A nanobody against a phage gp6-like head-tail connector protein

The starting design is a nanobody that sits across loops and neighboring helices of a phage gp6-like head-tail connector protein from Hyphomicrobiales.

Target sequence: MHSRVVVIAPPQPVLTATAVKAAIPALAGVADGLLDGLIAAATEEIDGPTGWLGRAIGRQTLELRCSAFPCRGEWLSLPFPPFVDVTEIAFTAPDGTDGVVASEVYRSRDGNVGLAPGKSWPAVACEPGSVRIRYRAGYEPDAVPAKVKSALALRVSELSHVGAGDPSLKKEVVEGVGSQEWERGNARPAISQAVESLLSGLKVYSL

Starting nanobody: DVQLQASGGGSVQAGGSLRLSCVASQNISIFENVGWYRQVPGSQRERVALIFGSRIFYAGSVEGRFTISRDNAKNSIYLQMNNLKPEDSAVYYCRAGLLVDYWGQGTQVTVSS

The two are predicted to dock like this:
Amino acid sequence: MHSRVVVIAPPQPVLTATAVKAAIPALAGVADGLLDGLIAAATEEIDGPTGWLGRAIGRQTLELRCSAFPCRGEWLSLPFPPFVDVTEIAFTAPDGTDGVVASEVYRSRDGNVGLAPGKSWPAVACEPGSVRIRYRAGYEPDAVPAKVKSALALRVSELSHVGAGDPSLKKEVVEGVGSQEWERGNARPAISQAVESLLSGLKVYSL
Amino acid sequence: DVQLQASGGGSVQAGGSLRLSCVASQNISIFENVGWYRQVPGSQRERVALIFGSRIFYAGSVEGRFTISRDNAKNSIYLQMNNLKPEDSAVYYCRAGLLVDYWGQGTQVTVSS
């Protein structure tokens, strides 16, 4: 089964500049707006389908897209824990029309989706994306694990290059990957062993 | 160490209002988040309202009826509860968090039908 996961609703915030300054006092003089940008950048490195951690961190809505429902009696595992709930299962019928699976047809348990007793999946077109499972995942803002917050605060410090108001850093944050002709020293530093160590127990490996 | 003291609970008829207060022993402006949670005996504690940075979150069951606020000058967190329903009866706890969490001891709210 070929599948992919896309972000439908972006993650809620997981860390504030206030918490970063508390964790890394050397950053106390950095403007909150700059820290907010660095927090977003650090969070994107680990959060969700584009991150390296294999988890949803901020509460978000994801959609698993695949070509078929599981066979009778099988359960489909939803990636990027922690799982919250399934919000919708949509499909494309063999005739090309779209439908929604009634909620009583399926059940979800611990990040897995399967048929309710006595039910069956609808027939679907044999195409990529004919099955679309929309679900919520990630931590509520008040439930983000402390070691994740610590790792992100440390990562913000690494991205800051120890210097509030560095023009190349501001440009990188504001413009993203943009014009490099008038900037110097704008490459992101490699993730430290300290950051990786804090997150190692949470990493979810593909396959 | 931070101490939180919740108060303002009591008994009220359905449709009534209450205002909960939570006073912190330290300046509450240092906290990343402040919130109100409630618990019915035998159930897990649930979040009712949260201020996280500049963002405010409410449980769906209370949205439109409850309002959380903070007053940094008074080191206080408030929950204004309007149009109370019997389902709102619980012990209400305040919480303040930065890297670690601090909890108040709770205040009982009882709504009679």

Residues are numbered sequentially along each chain, not by an antibody scheme. The nanobody's CDR2 lies on the target's loop residues Gln12 to Thr16 and Pro141, its CDR1 reaches Thr16 and Lys149, and its CDR3 rests on the helix bearing Ala19 and Ala23. The binder's Tyr37, Arg47 and Arg95 gather around the target's Asp142. All structures and effects on binding described here come from computation, not experiment.

The first mutant carries L50H, in CDR2, where the binder's Leu50 rests against the target's Asp142. If this change is made, binding is likely to be much poorer. No reliable pose emerges. A rigid, polar ring may fit badly beside an aspartate already surrounded by partners.

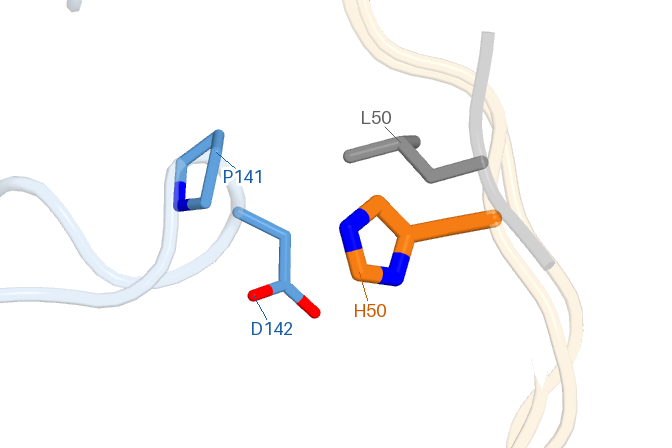
L50H beside the target's Pro141 and Asp142, with the old side chain in gray, the new one in orange and target residues in blue. Only one of the repeated predictions is pictured each time, with dashes for its possible hydrogen bonds; the description keeps to bonds found in a majority of the models.

F52M and L98F come together. The binder's Phe52 covers the target's Pro13 to Thr16 and Pro141, while Leu98 in CDR3 lies on Thr18, Ala19 and Ala22. Scored against the working design, still the starting sequence, the mutant is predicted to bind far worse. Its placement is uncertain, and the loss cannot be assigned to either change.

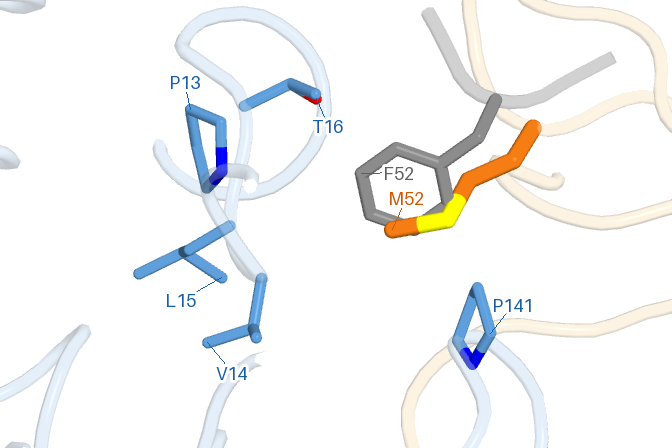
F52M near the target's Pro13 to Thr16 and Pro141.

Another pair is E32Y and L98K. Besides replacing Leu98, it removes Glu32 of CDR1, which hydrogen-bonds to the side chain and backbone of the target's Thr16, touches Ala19 and forms a salt bridge with Lys149. When both are introduced, predicted binding declines steeply. The complex cannot be modelled with confidence. Losing an acid and adding a base near the target's Lys149 could both be costly.

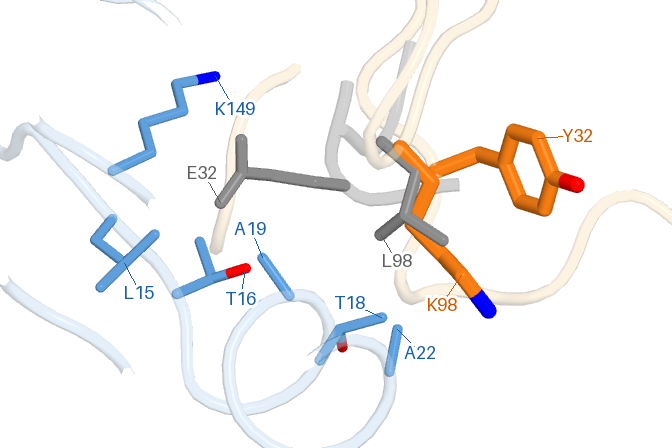
E32Y and L98K laid onto the earlier pose, near the target's Thr16, Ala19, Ala22 and Lys149.

F57Q replaces a CDR2 ring that leans on the target's Gln12 and Pro141. For this mutant, the expected strength of binding shrinks. The pose is doubtful, but an amide is plausibly a poorer partner for proline than an aromatic face.

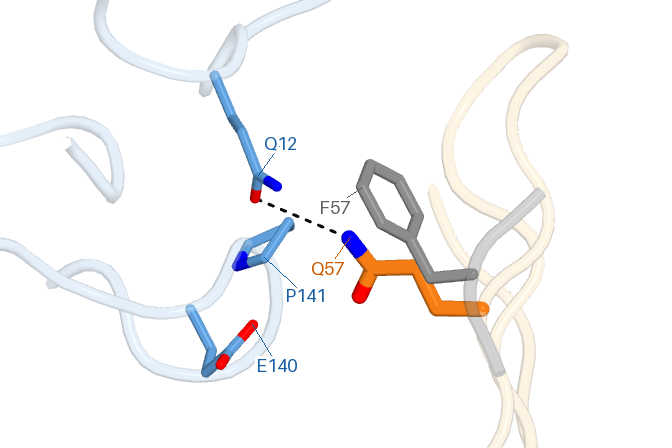
F57Q with the target's Gln12, Glu140 and Pro141.

F52I alters only the ring spanning the target's Pro13 to Thr16 and Pro141. With this change, binding is likely to be far poorer. No dependable arrangement is found. Isoleucine is hydrophobic too, but its short, branched shape probably cannot cover both loops.

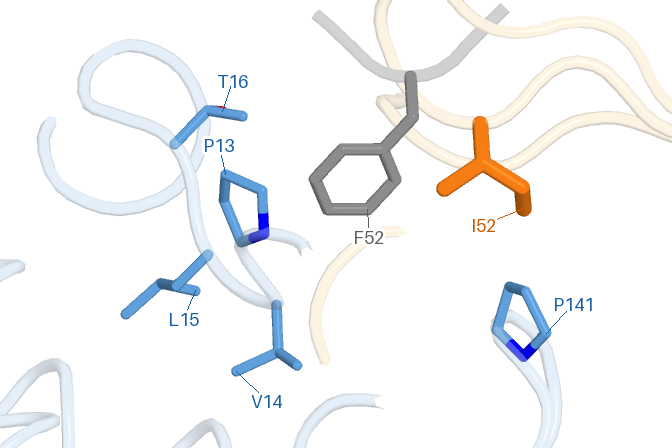
F52I beside the target's Pro13 to Thr16 and Pro141.

N33A shortens a CDR1 residue that only grazes the target's Lys149. Compared with the working design, its computed binding is about equivalent. Ala33 has no lasting contact with the target, which suggests the amide contributes little. Asn33 stays for now.

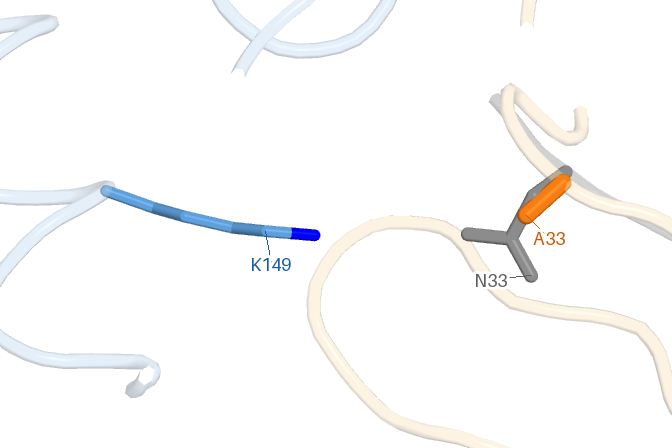
N33A near the target's Lys149.

E32F puts a ring in place of the acid that engages the target's Thr16 and Lys149. When it enters the working design, modelled binding falls sharply. The nanobody has no trustworthy position, perhaps because phenylalanine can supply neither the hydrogen bonds nor the charge.

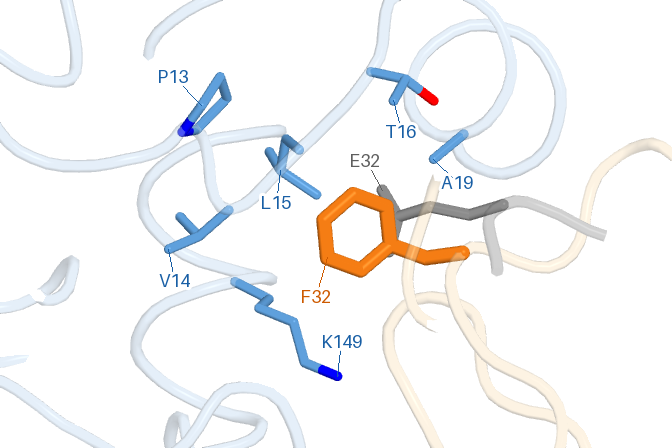
F32 in place of Glu32 (E32F), with the target's Pro13 to Thr16, Ala19 and Lys149.

F57E exchanges the ring on the target's Gln12 and Pro141 for an acid. For this mutant, predicted binding weakens. Glu57 ends up near the target's Glu140, where like charges probably repel. The binder's Leu50 gains contact with Pro141, apparently without making up the loss.

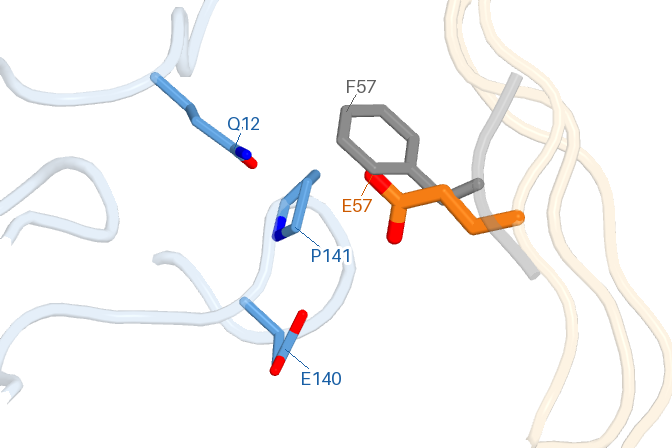
F57E with the target's Gln12, Glu140 and Pro141.

E32L swaps the binder's partner for Thr16 and Lys149 for an aliphatic side chain. If it is made, binding is expected to be much poorer. Again the pose is unreliable. Leucine is close to glutamate in size, so the missing carboxylate is a likelier cause than bulk.

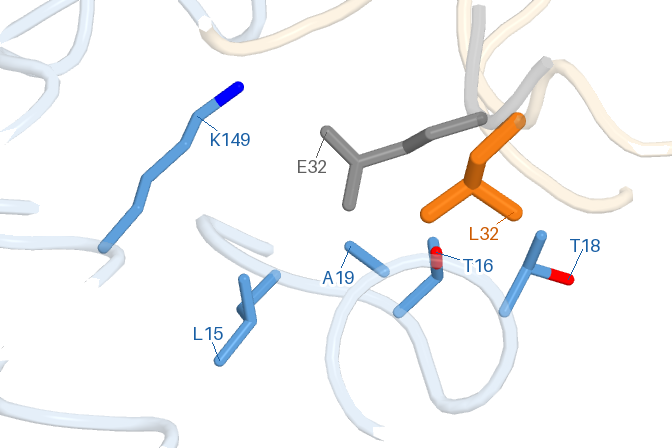
E32L laid onto the earlier pose, near the target's Thr16, Ala19 and Lys149.

F57L puts another nonpolar residue where the ring meets the target's Gln12 and Pro141. Its predicted binding is worse than that of the working design. Leu57 keeps Pro141 but misses Gln12. Together with the glutamine and glutamate results, this suggests that a broad, flat surface matters here.

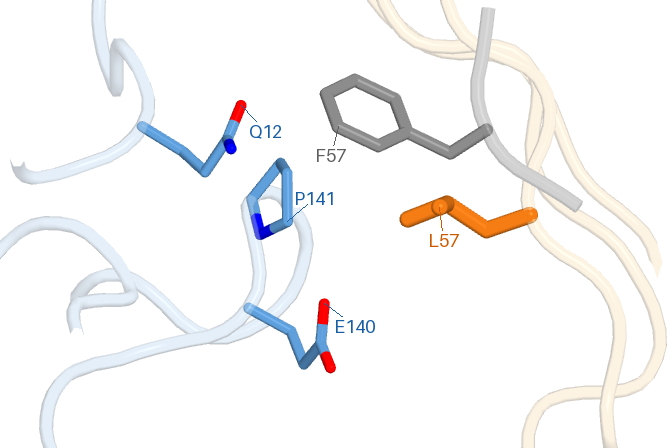
F57L with the target's Gln12, Glu140 and Pro141.

L98N places a small amide where leucine lies on the target's Thr18, Ala19 and Ala22. When it is introduced, predicted binding improves, and the mutant becomes the working design. Asn98 retains contact with Ala19, and its backbone hydrogen-bonds to the target's Lys149. Since that bond uses the main chain, asparagine may help indirectly, by letting CDR3 settle differently.

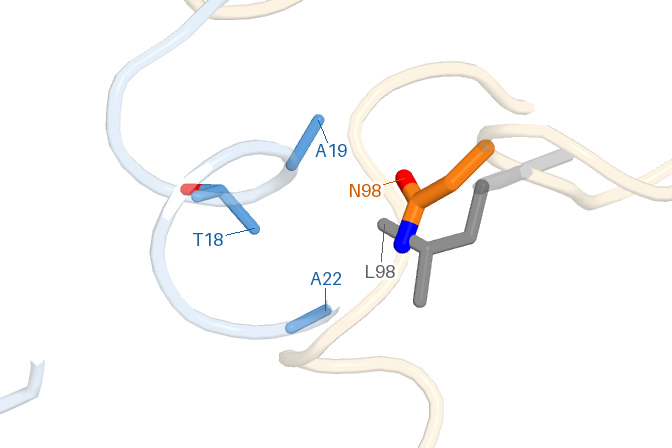
L98N beside the target's Thr18, Ala19 and Ala22.

N33S revisits the residue that brushes the target's Lys149. For this mutant, the computed strength of binding grows, and Ser33 is carried forward alongside Asn98. Serine makes no persistent contact with the target, so contacts do not explain the gain. The neutral alanine result came before L98N and is not a direct comparison.

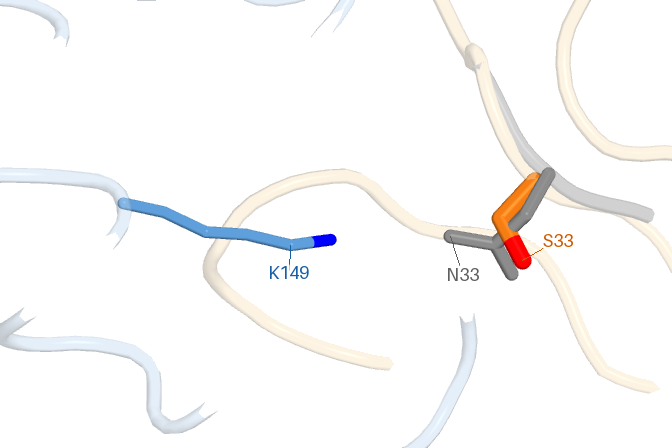
N33S near the target's Lys149.

L50R sets a positive charge where leucine touches the target's Asp142. If this change is made, binding is likely to be far poorer. No convincing pose results. Although the charges look complementary, the binder's Arg47 and Arg95 already pair with that aspartate, and another arginine may crowd and repel them.

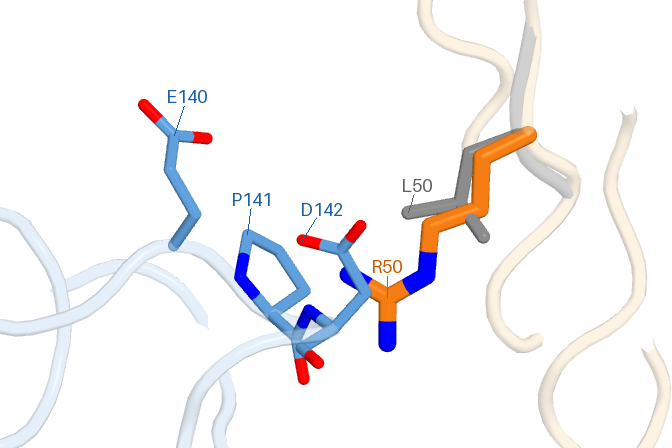
L50R laid onto the earlier pose, near the target's Glu140, Pro141 and Asp142.

F52L replaces the ring that now contacts the target's Pro13, Val14, Thr16 and Pro141. Against the working design, its modelled binding is judged much worse. Its placement is unresolved. As with isoleucine, hydrophobicity seems insufficient without the ring's shape.

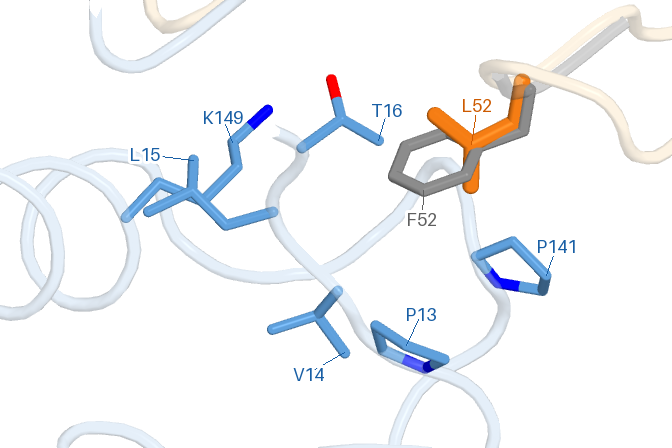
F52L with the target's Pro13 to Thr16, Pro141 and Lys149.

E32L returns, now alongside Asn98 and Ser33, with Glu32 still bonded to the target's Thr16 and Lys149. When it is introduced, predicted binding drops steeply and the pose is again uncertain. The new backbone bond to Lys149 appears to be no substitute for the glutamate.

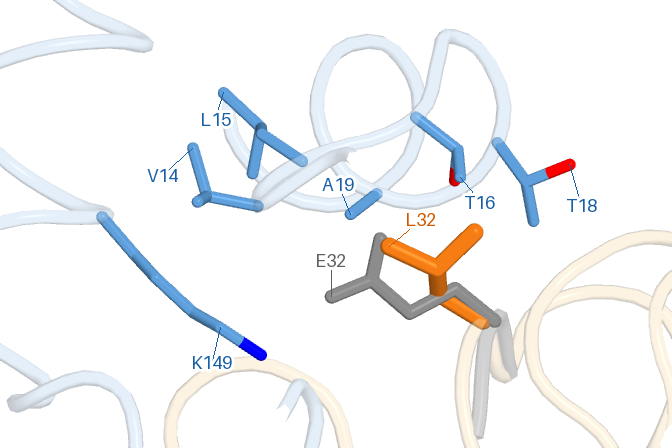
E32L laid onto the earlier pose, with the target's Val14 to Thr16, Ala19 and Lys149.

L50M and F52M together replace the leucine on the target's Asp142 and the ring on Pro13, Val14, Thr16 and Pro141. For this mutant, the expected strength of binding shrinks. Met50 touches Pro141 and Asp142, but Met52 keeps only Val14. Elsewhere the binder's Leu99 regains Ala23, while Arg55 loses Pro13 and Phe57 loses Gln12. Thinner coverage of that target loop is a plausible cause, though the two changes are not separated.

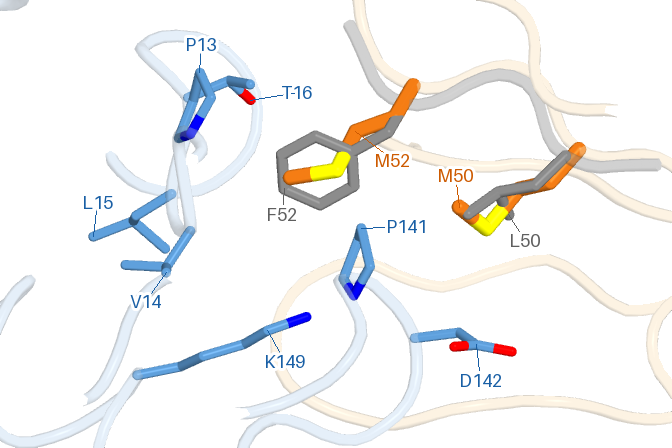
L50M and F52M with the target's Pro13 to Thr16, Pro141 and Asp142.

I28V and I30S both trim CDR1. The binder's Ile28 has no regular contact with the target, and Ile30 only skims Thr18 and Ala22. If both changes are made, binding is likely to be better, and both are kept. Val28 stays clear of the target and Ser30 grazes Thr18, while the binder's Leu99 picks up Ala23 and Phe57 gives up Gln12. These small shifts do not clearly explain the gain, and neither change can be credited alone.

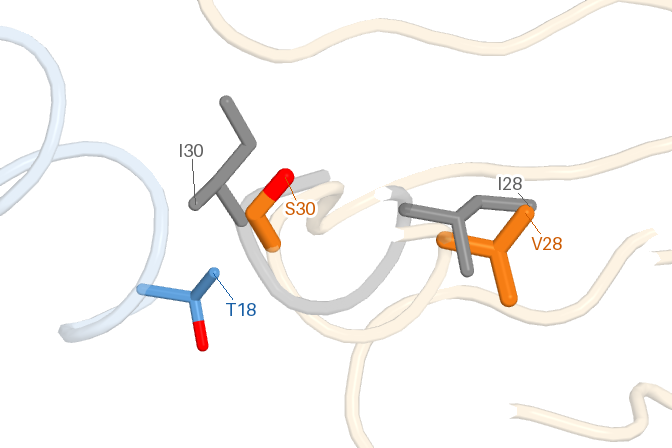
I28V and I30S near the target's Thr18.

The best design overall thus carries I28V, I30S, N33S and L98N. It has a confidently modelled interface and is predicted to bind far better than the start.

Final nanobody: DVQLQASGGGSVQAGGSLRLSCVASQNVSSFESVGWYRQVPGSQRERVALIFGSRIFYAGSVEGRFTISRDNAKNSIYLQMNNLKPEDSAVYYCRAGNLVDYWGQGTQVTVSS

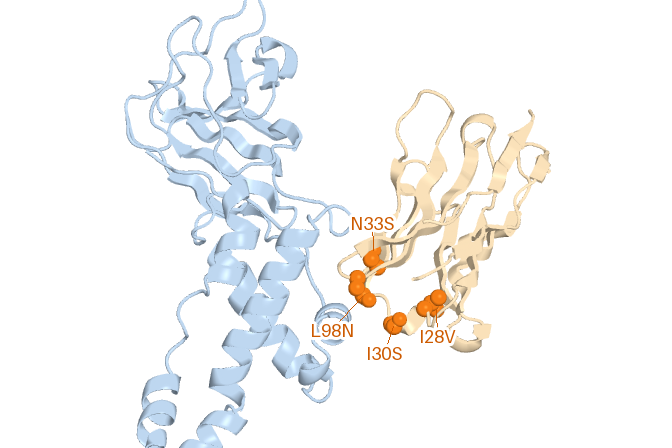
The final complex, with the target in pale blue, the binder in pale orange and the side chains changed by I28V, I30S, N33S and L98N as orange spheres.

For this target, the predictions favor a glutamate at binder position 32, bridging Thr16 and Lys149, and phenylalanines at 52 and 57, the first spanning the Pro13 loop and Pro141, the second resting on Pro141. Every replacement tried at these positions, aliphatic ones included, comes with weaker predicted binding. The target's acidic patch is met by the binder's Arg47, paired with Glu140 and Asp142, and by Arg95 and Tyr37 on Asp142, though none of these was varied. Beside them, leucine is favored at 50. Histidine or arginine there is best avoided, as is an acid at 57, close to the target's Glu140.

Along the target's helices, the predictions favor a compact asparagine at 98, with its backbone bonded to Lys149, next to the unchanged Leu99, which ends up against Ala19, Ala23, Lys149 and Ser150. At the CDR1 margin they favor smaller side chains, serine at 33 and the pairing of Val28 with Ser30. The computed gains come from these edges, with the central charged and aromatic residues left in place.